Stepwise mutation of a nanobody against a Halobacteriales Roadblock/LAMTOR2 protein

The target was a Roadblock/LAMTOR2 domain-containing protein from Halobacteriales, possibly a single domain of it. Its site was largely helical, and the binder was a 115-residue nanobody (VHH).

Target sequence: MDDRIETLVDLLESQAGDGLRGVFYGDFRERDYAIAHASEDALEGYEPGHVDEVVDEVVLDVLSADRKEALHDPVGPLRCTVEVYDDGVNVIVLGYEDAPTIFVGLDGDVSNVTPVLEAVQETLA

Starting nanobody: QVQLVESGGGLVQAGGSLRLSCAASGFTFSSASMYWYRQAPGKEREWVAAIFKPGDRIEYADSVKGRFTISRDNAKNTVYLQMNSLKPEDTAVYYCYVSYGGSYWGQGTQVTVSA

Computed backbone of the complex, before any changes:
């Protein structure tokens, strides 16, 4: 697992550069997660406890995924959710077999979304 | 300083009920998501229920859905877990949890359900 995450981070850094703010992975609902990447600018914006509050949002997304899949059953499992903000993009990756949930924080350049989704599929599918 | 103190645990026969309380202090309770976790002997800790902010959205683990009810009382800074139709597999130490500038766990309260 960690080798695939390291490969993913390397690929994301190559594609998004300074636009890659953070990568967290693990079992967020159980509070068993690790930080795989955090840019210096992201660390300035995140006080020591702020990561745990971001994790709360990921937990809610993970819990919501089952309901969304049931509602949209014909299209298959939910793989990613993408949240676009004025100054940032969050990508939450879930539903890949034998892979943990992954949070990817990006700057507001939405052109990074497709490369991130492709990198995820290349490393975890 | 954030403090969480659980109470209300005890011994109960299968099919019985217990109500757990978690008294909170040291943070703005009314704006924080509150969680219950449990840990049975020899097993890893597992999530049980949560009440999220904003909007007080409530979620339960599948194993307790329909039997347990989480609620909160902002006037008393307390979150509750009403546990009905208890089963021996519900036996565990139950923990209250909050993230608020950090991760904070209570000391836990023991629930034992006899056959």
């Amino acid at each position: 697992m960690d080798d695939r995450i390291e490969t993913l981070v390397d690929l994301l850094e190559s594609q998004a550069g300074d636009g890659l703010r953070g990568v967290f992975y693990g079992d967020f609902r159980e509070r068993d997660y690790a930080i795989a990447h955090a840019s210096e600018d992201a660390l300035e914006g995140y006080e020591p406890g702020h990561v745990d509050e971001v994790v709360d949002e990921v937990v809610l997304d993970v819990l919501s995924a089952d309901r969304k899949e049931a509602l949209h059953d014909p299209v298959g499992p939910l793989r990613c959710t993408v949240e676009v903000y004025d100054d940032g993009v969050n990508v939450i990756v879930l539903g890949y077999e034998d892979a943990p949930t992954i949070f990817v924080g990006l700057d507001g350049d939405v052109s990074n979304v497709t490369p991130v989704l492709e990198a995820v599929q290349e490393t975890l599918a | 300083q954030v403090q969480l103190v659980e109470s209300g645990g005890g011994l109960v026969q299968a099919g019985g009920s217990l109500r757990l309380s978690c008294a909170a202090s040291g943070f703005t309770f009314s704006s924080a998501s509150m969680y219950w976790y449990r840990q049975a002997p020899g097993k890893e800790r597992e999530w049980v229920a949560a009440i999220f902010k904003p909007g007080d959205r409530i979620e339960y683990a599948d194993s307790v859905k329909g039997r347990f009810t989480i609620s909160r009382d902002n006037a008393k800074n307390t979150v509750y877990l009403q546990m009905n139709s208890l089963k021996p597999e519900d036996t565990a130490v139950y923990y209250c949890y909050v993230s608020y500038g950090g991760s904070y766990w209570g000391q836990g309260t023991q629930v034992t359900v006899s056959a």

Residues were numbered sequentially along each chain, without an antibody numbering scheme. The target's site comprised a charged patch (R29, E30, R31, D32) and a helical stretch running from G49 and the acidic D52, E53 and D56, through the hydrophobic V59, L60 and L63, to S64, D66 and R67. All structures and mutational effects were inferred by computation rather than measured. Each step modified the baseline, the best design up to that point, and was compared with it. Mutations always refer to the binder.

Step 1. The binder was altered by R57I in CDR2 and S99A in CDR3. R57 had touched target L60 and hydrogen-bonded to S64, close to the like charge of R67; S99 had touched target D52 and hydrogen-bonded to D56. The predicted grip tightened, and both mutations entered the baseline. I57 lay against target L60, and A99 against D52 and E53. Relief of charge repulsion may have outweighed the lost hydrogen bonds, although neither mutation was tested alone.

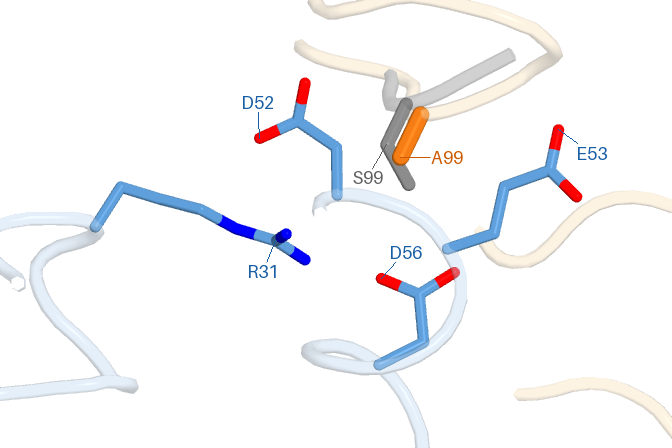
S99A near target R31, D52, E53 and D56, with the old side chain gray, the new one orange and target residues blue. Throughout, dashed lines are the polar contacts of just the one model drawn; some don't hold up in repeat predictions, and the text doesn't count them.

Step 2. F52G in CDR2 was paired with Y97S in CDR3. F52 had covered target V59, L60 and L63, while Y97 had rested on target R31 and hydrogen-bonded to it. For predicted binding, the pair was very harmful and was discarded. No reliable pose emerged. Removing aromatic rings from both the hydrophobic and charged patches could explain the loss, but their shares were unresolved.

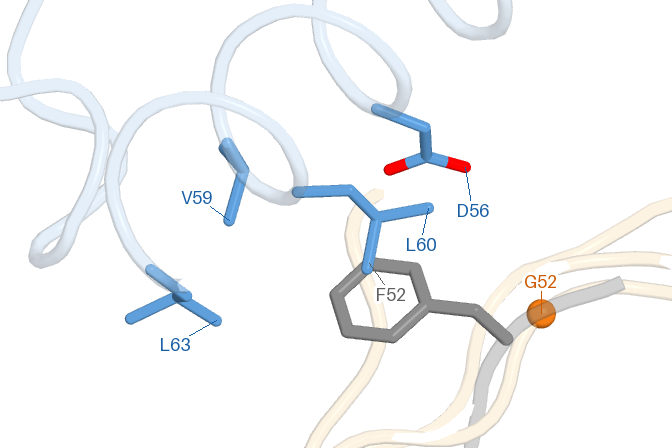
F52G beside target D56, V59, L60 and L63.

Step 3. A variant with Y35N in CDR1 and F52G was compared with the baseline. Y35 had touched and hydrogen-bonded to target R31 and D56, and F52 had lain over the hydrophobic patch. Its predicted binding was judged far worse, and it was dropped. The model could not place it with confidence. Asparagine was probably too short to span R31 and D56, and glycine offered the patch no side chain.

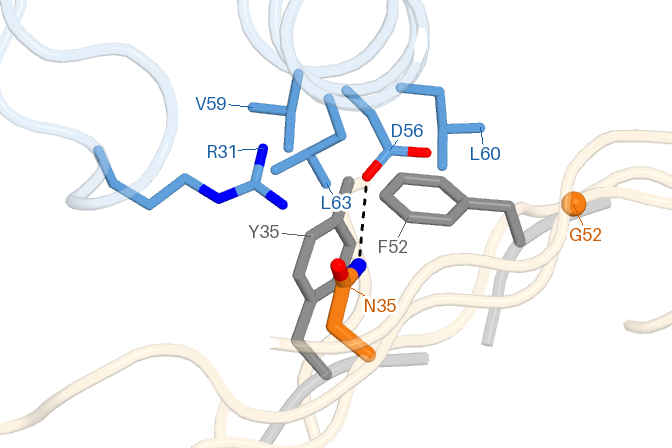
Y35N and F52G facing target R31, D56, V59, L60 and L63.

Step 4. The binder received Y35F and A99D. Y35 had linked target R31 and D56, and A99 had adjoined target D52 and E53. The modelled grip loosened sharply, so the baseline stood. The binding geometry was left uncertain. Phenylalanine lacked the hydrogen-bonding hydroxyl, and aspartate brought negative charge to an acidic surface; either might have been responsible.

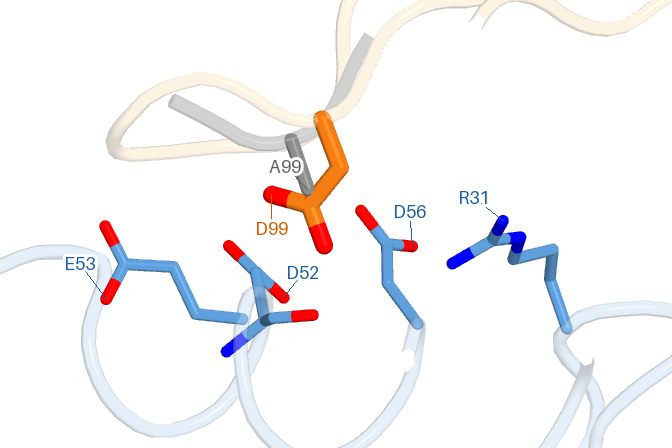
A99D near target R31, D52, E53 and D56.

Step 5. Y35D was combined with Y100H in CDR3. Y35 had bonded to target R31 and D56, whereas Y100 had only grazed target E53. The combination was strongly detrimental to predicted binding and was not kept. No dependable complex was obtained. Suspicion fell mainly on position 35, where a short carboxylate would lose tyrosine's reach and could repel target D56.

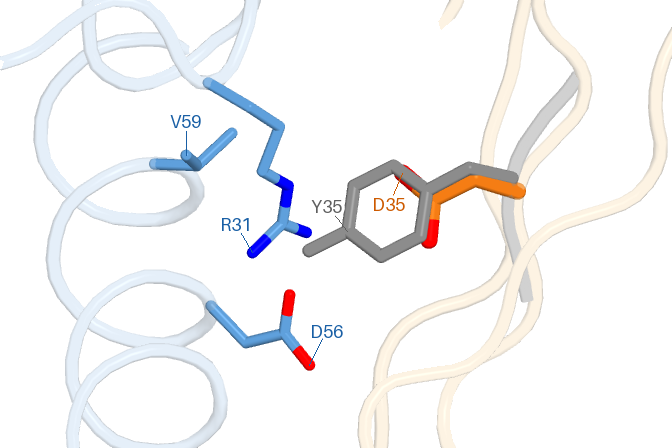
Y35D beside target R31, D56 and V59.

Step 6. The single mutant Y97Q, replacing the tyrosine that lay against and hydrogen-bonded to target R31, was assessed next. Its computed binding was far worse than the baseline's, and it was rejected. It adopted no convincing pose. Here the loss could be assigned to one position. Glutamine can form hydrogen bonds, so polarity alone was apparently insufficient; tyrosine's reach and flat ring probably suited the arginine better.

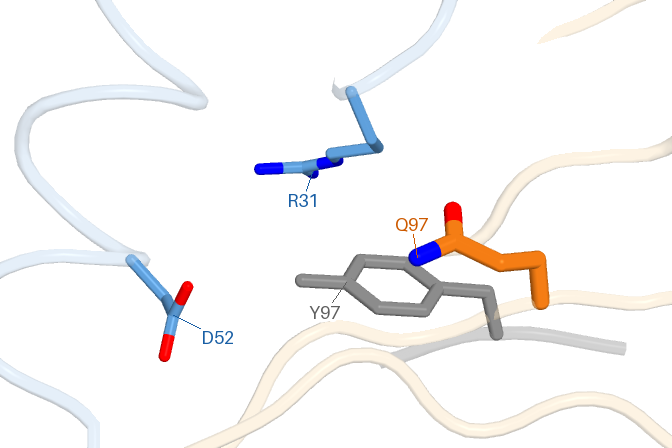
Y97Q near target R31 and D52.

Step 7. The binder was changed by Y97M and Y100F. Y97 had engaged target R31, and Y100 had made marginal contact with target E53. Its predicted hold weakened greatly, leaving the baseline unchanged. Its placement was unresolved. In light of step 6, position 97 was the likelier cause, as methionine supplied hydrophobic bulk but neither a ring nor a hydroxyl.

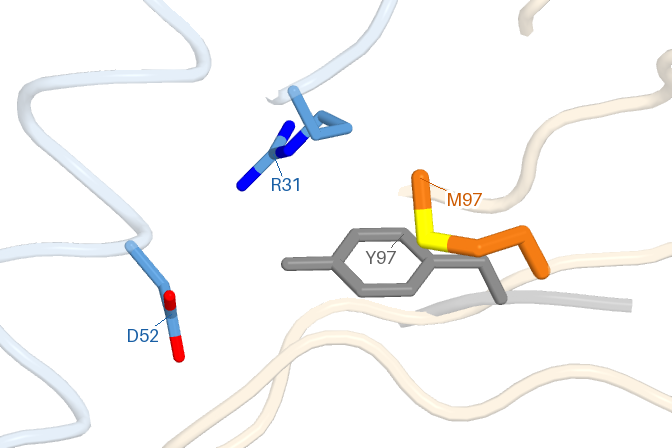
Y97M near target R31 and D52.

Step 8. F52H was introduced alone, replacing the ring that covered target V59, L60 and L63. For predicted binding it was beneficial, and it joined the baseline. H52 retained contact only with L60, but binder S33 now reached L60 and binder Y35 reached L60 and L63. Binder I57 left L60, and A99 left D52 and E53. The smaller ring may have let CDR1 settle closer to the helix, so that neighbouring residues shared the hydrophobic patch.

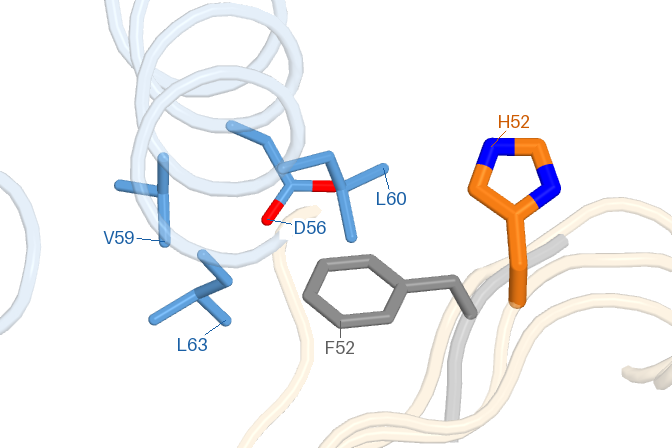
F52H beside target D56, V59, L60 and L63.

Step 9. The P54N and I58P variant altered CDR2 residues that had no persistent contact with the target. Its predicted binding was judged better, and both mutations were carried forward. Neither new residue touched the target consistently, so contacts did not explain the gain. Because proline restricts the backbone, relocating it may have changed the loop's preferred shape.

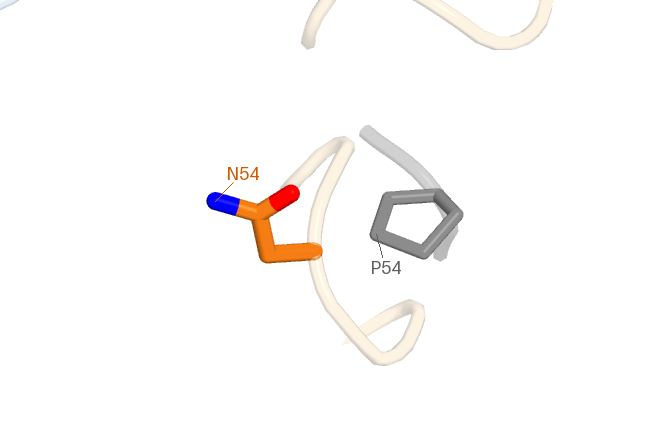
P54N, with no target residue near enough to be drawn.

Step 10. The binder was modified by Y35W and A99S. In this baseline, Y35 hydrogen-bonded to target R31 and D56 and also touched V59, L60 and L63, while A99 rested on D56. The predicted grip slackened markedly, and neither mutation was kept. W35 still touched target D56, V59 and L60 but lost the hydrogen bonds. S99 touched D52 and bonded to D56, while binder S33 lost L60 and binder Y37 lost E30. A larger ring apparently could not replace tyrosine's polar links, though reversing S99A may also have contributed.

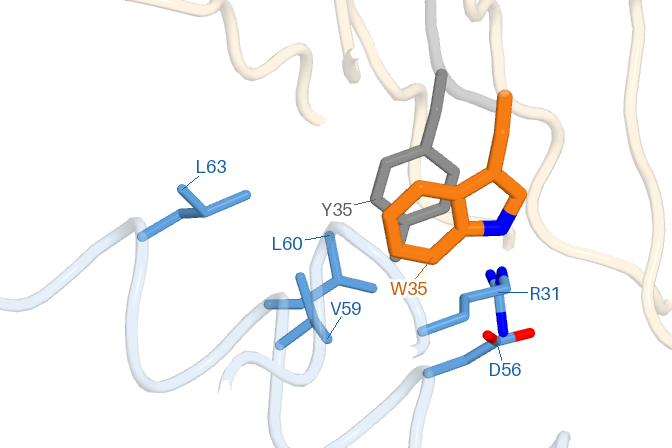
Y35W facing target R31, D56, V59, L60 and L63.

Step 11. H52L replaced the histidine lying against target L60. It was essentially inconsequential for predicted binding, and histidine was retained. L52 touched target L63 instead. Binder K53 gained contact with L60 and the backbone of binder S103 bonded to target D52, while S33 lost L60 and Y35 lost L60 and L63. These exchanges seemed to balance, suggesting that position 52 did not require a ring.

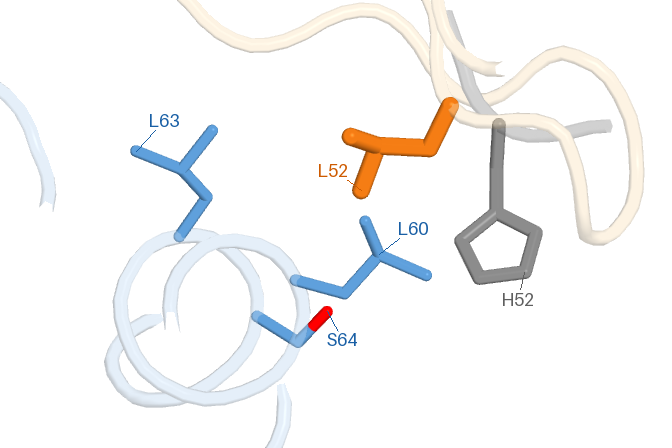
H52L near target L60, L63 and S64.

Step 12. A variant carrying S33A and I57F was evaluated. S33 had touched target L60, and I57 had only brushed target R67. Its modelled binding was about equivalent to the baseline's, and it was not adopted. A33 preserved the L60 contact, and F57 lay against R67. The binder's S103 backbone bonded to target D52, but Y35 lost L63. The serine hydroxyl appeared dispensable, and the added ring brought no evident net benefit.

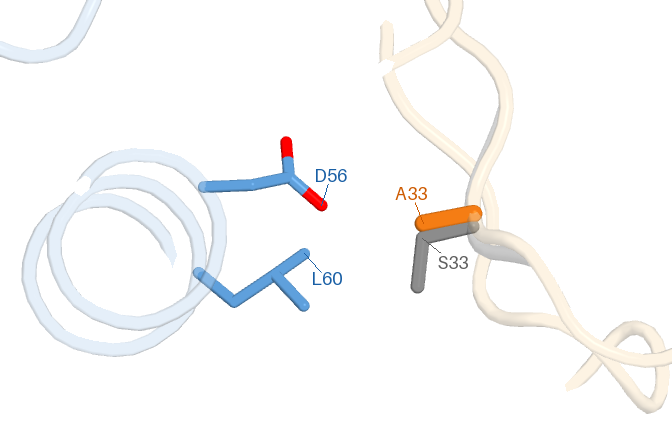
S33A beside target D56 and L60.

Step 13. The binder was given Y35F and Y100W. Y35 had spanned target R31, D56 and the hydrophobic patch, while Y100 had scarcely met target E53. The computed grip became much looser, and the variant was set aside. F35 stayed on target D56, V59 and L60, without the hydrogen bonds or the R31 and L63 contacts. W100 remained peripheral, and new links from binder A99 to target E53 and from the S103 backbone to D52 did not compensate. This pointed to the Y35 hydroxyl, although Y100W could not be excluded.

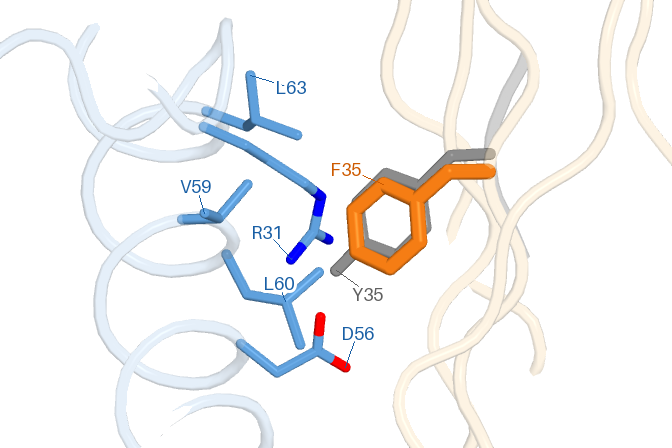
Y35F facing target R31, D56, V59, L60 and L63.

Step 14. E59Q in CDR2 accompanied A99Y. E59 had touched target L63 and S64 and formed a salt bridge with R67; A99 had sat against target D56. Together they were highly damaging to predicted binding and were discarded. No credible pose was found. Glutamine gave up the salt bridge, and tyrosine may have been too large for the space beside the helix.

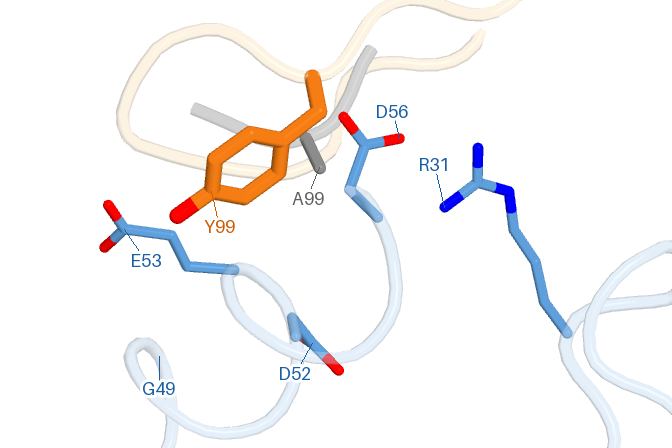
A99Y near target R31, G49, D52, E53 and D56.

Step 15. The E59T and Y97S variant replaced the binder's partners for target R67 and R31, respectively. Its predicted binding was rated far worse, and the baseline was retained. Its position on the target was indeterminate. Given step 6, losing Y97 could have sufficed, so little could be inferred about threonine at position 59.

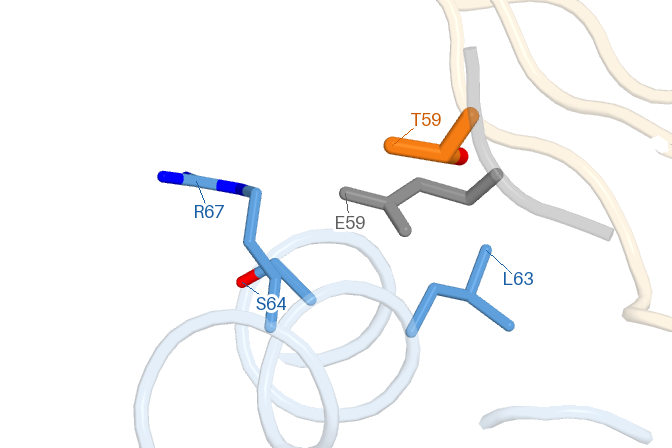
E59T beside target L63, S64 and R67.

Step 16. The binder was altered by Y35D and Y97H. Both tyrosines had hydrogen-bonded to target R31, and Y35 had also engaged D56 and the hydrophobic patch. The expected grip was greatly weakened, and the pair was rejected. No trustworthy arrangement resulted. Although aspartate can pair with arginine and histidine is aromatic, these shorter side chains probably could not rebuild the network around R31.

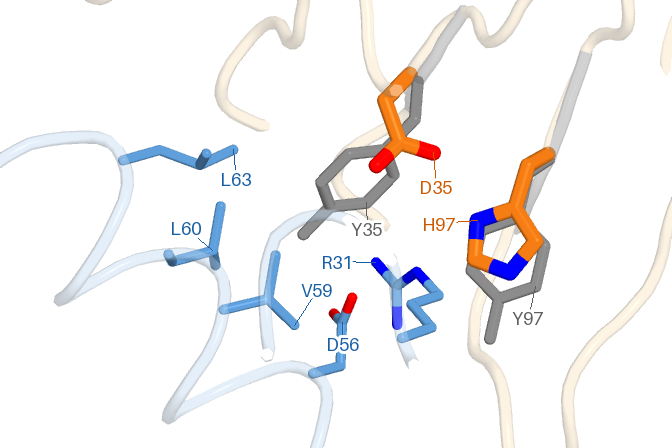
Y35D and Y97H, overlaid on the earlier design's pose, near target R31, D56, V59, L60 and L63.

Step 17. E59Y alone replaced the glutamate that touched target L63 and S64 and paired with R67. It made little difference to predicted binding and was not carried forward. Y59 kept the L63 and S64 contacts without the salt bridge, and binder Y35 lost L63. The charge pair thus seemed replaceable, which made A99Y the stronger suspect in step 14.

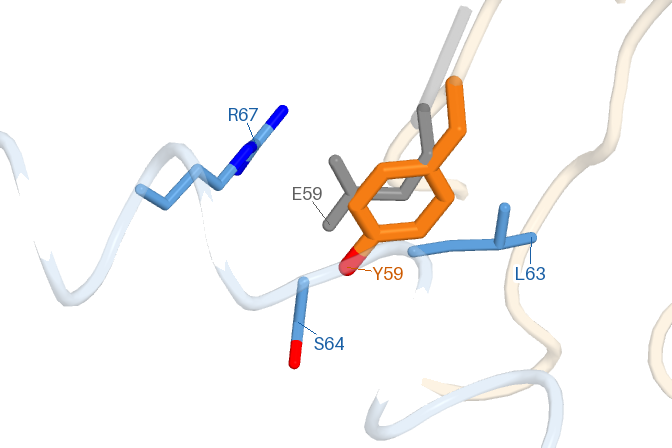
E59Y beside target L63, S64 and R67.

Step 18. The S33N variant, altering the serine against target L60, was compared with the baseline. Its predicted binding was judged comparable, and serine was kept. N33 still touched L60 and added a hydrogen bond to target D56. That bond may have done little more than repay the cost of displacing water from the polar groups.

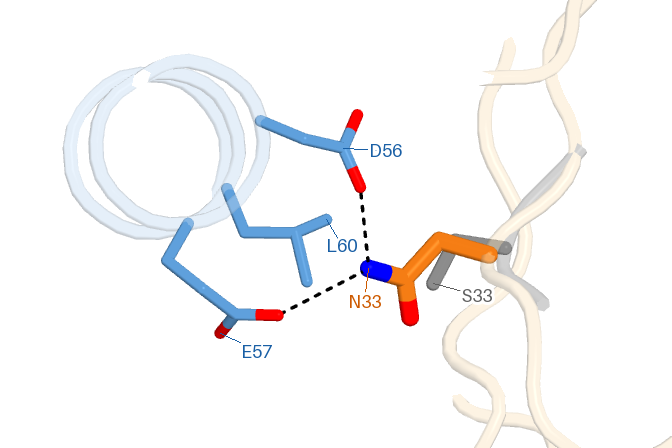
S33N near target D56, E57 and L60.

Step 19. The binder received S33V and Y35N. S33 had touched target L60, and Y35 had bridged target R31 and D56 while contacting the hydrophobic patch. The predicted grip loosened substantially, and the baseline stood. V33 touched D56, and N35 only skimmed R31 and D56. Binder Y97 switched its hydrogen bond from target R31 to D52, A99 moved from D56 to D52 and E53, and W47 lost L63. Shortening residue 35 probably unsettled the wider interface, though valine's part was not isolated.

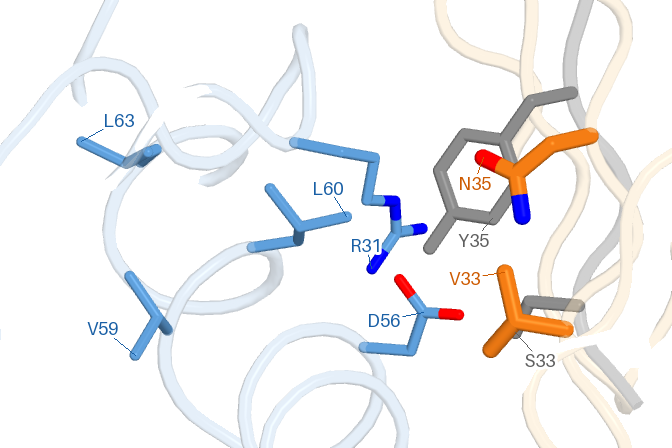
Y35N and S33V facing target R31, D56, V59, L60 and L63.

The best design was that of step 9, carrying F52H, P54N, R57I, I58P and S99A. Its predicted binding was far better than the starting nanobody's, and its interface was modelled with moderate confidence.

Final nanobody: QVQLVESGGGLVQAGGSLRLSCAASGFTFSSASMYWYRQAPGKEREWVAAIHKNGDIPEYADSVKGRFTISRDNAKNTVYLQMNSLKPEDTAVYYCYVAYGGSYWGQGTQVTVSA

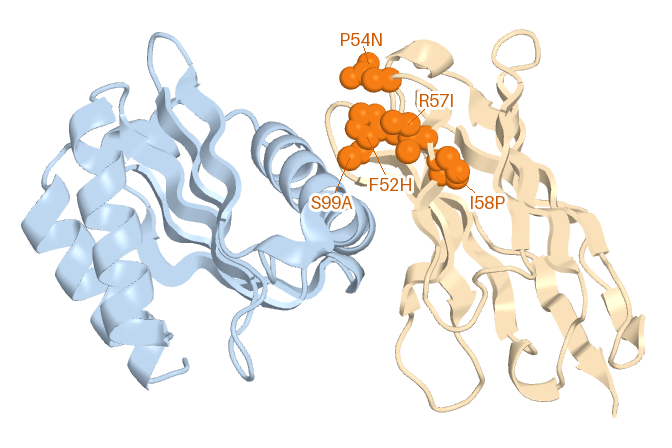
The final complex, with the target pale blue, the binder pale orange and side chains differing from the start shown as orange spheres.

Overall, the predictions favored tyrosines around target R31. Binder Y97 lay against it and hydrogen-bonded to it, while Y35 linked it to D56 and reached V59, L60 and L63. Every variant lacking either tyrosine fared far worse, although only position 97 was tested alone. Framework Y37 also bonded to R31 and the R29 backbone, and W47 touched R29 and L63 and bonded to E30 through its backbone. In CDR3, the G101 backbone bonded to target E53, and S103 to D52. These supporting residues were never varied.

At the hydrophobic patch, the predictions favored histidine over phenylalanine at binder position 52, with leucine about as good as histidine. They accepted serine, alanine or asparagine at 33, an uncharged hydrophobic residue at 57 near target R67, and glutamate or tyrosine at 59. N54 and P58 were favored together despite having no steady contacts. Against the acidic part of the helix, a small neutral residue such as alanine appeared preferable at 99. The predictions argued most strongly against replacing Y35 or Y97 and, on the evidence of paired mutations only, against acidic or bulky residues at 99, glycine at 52 and arginine at 57.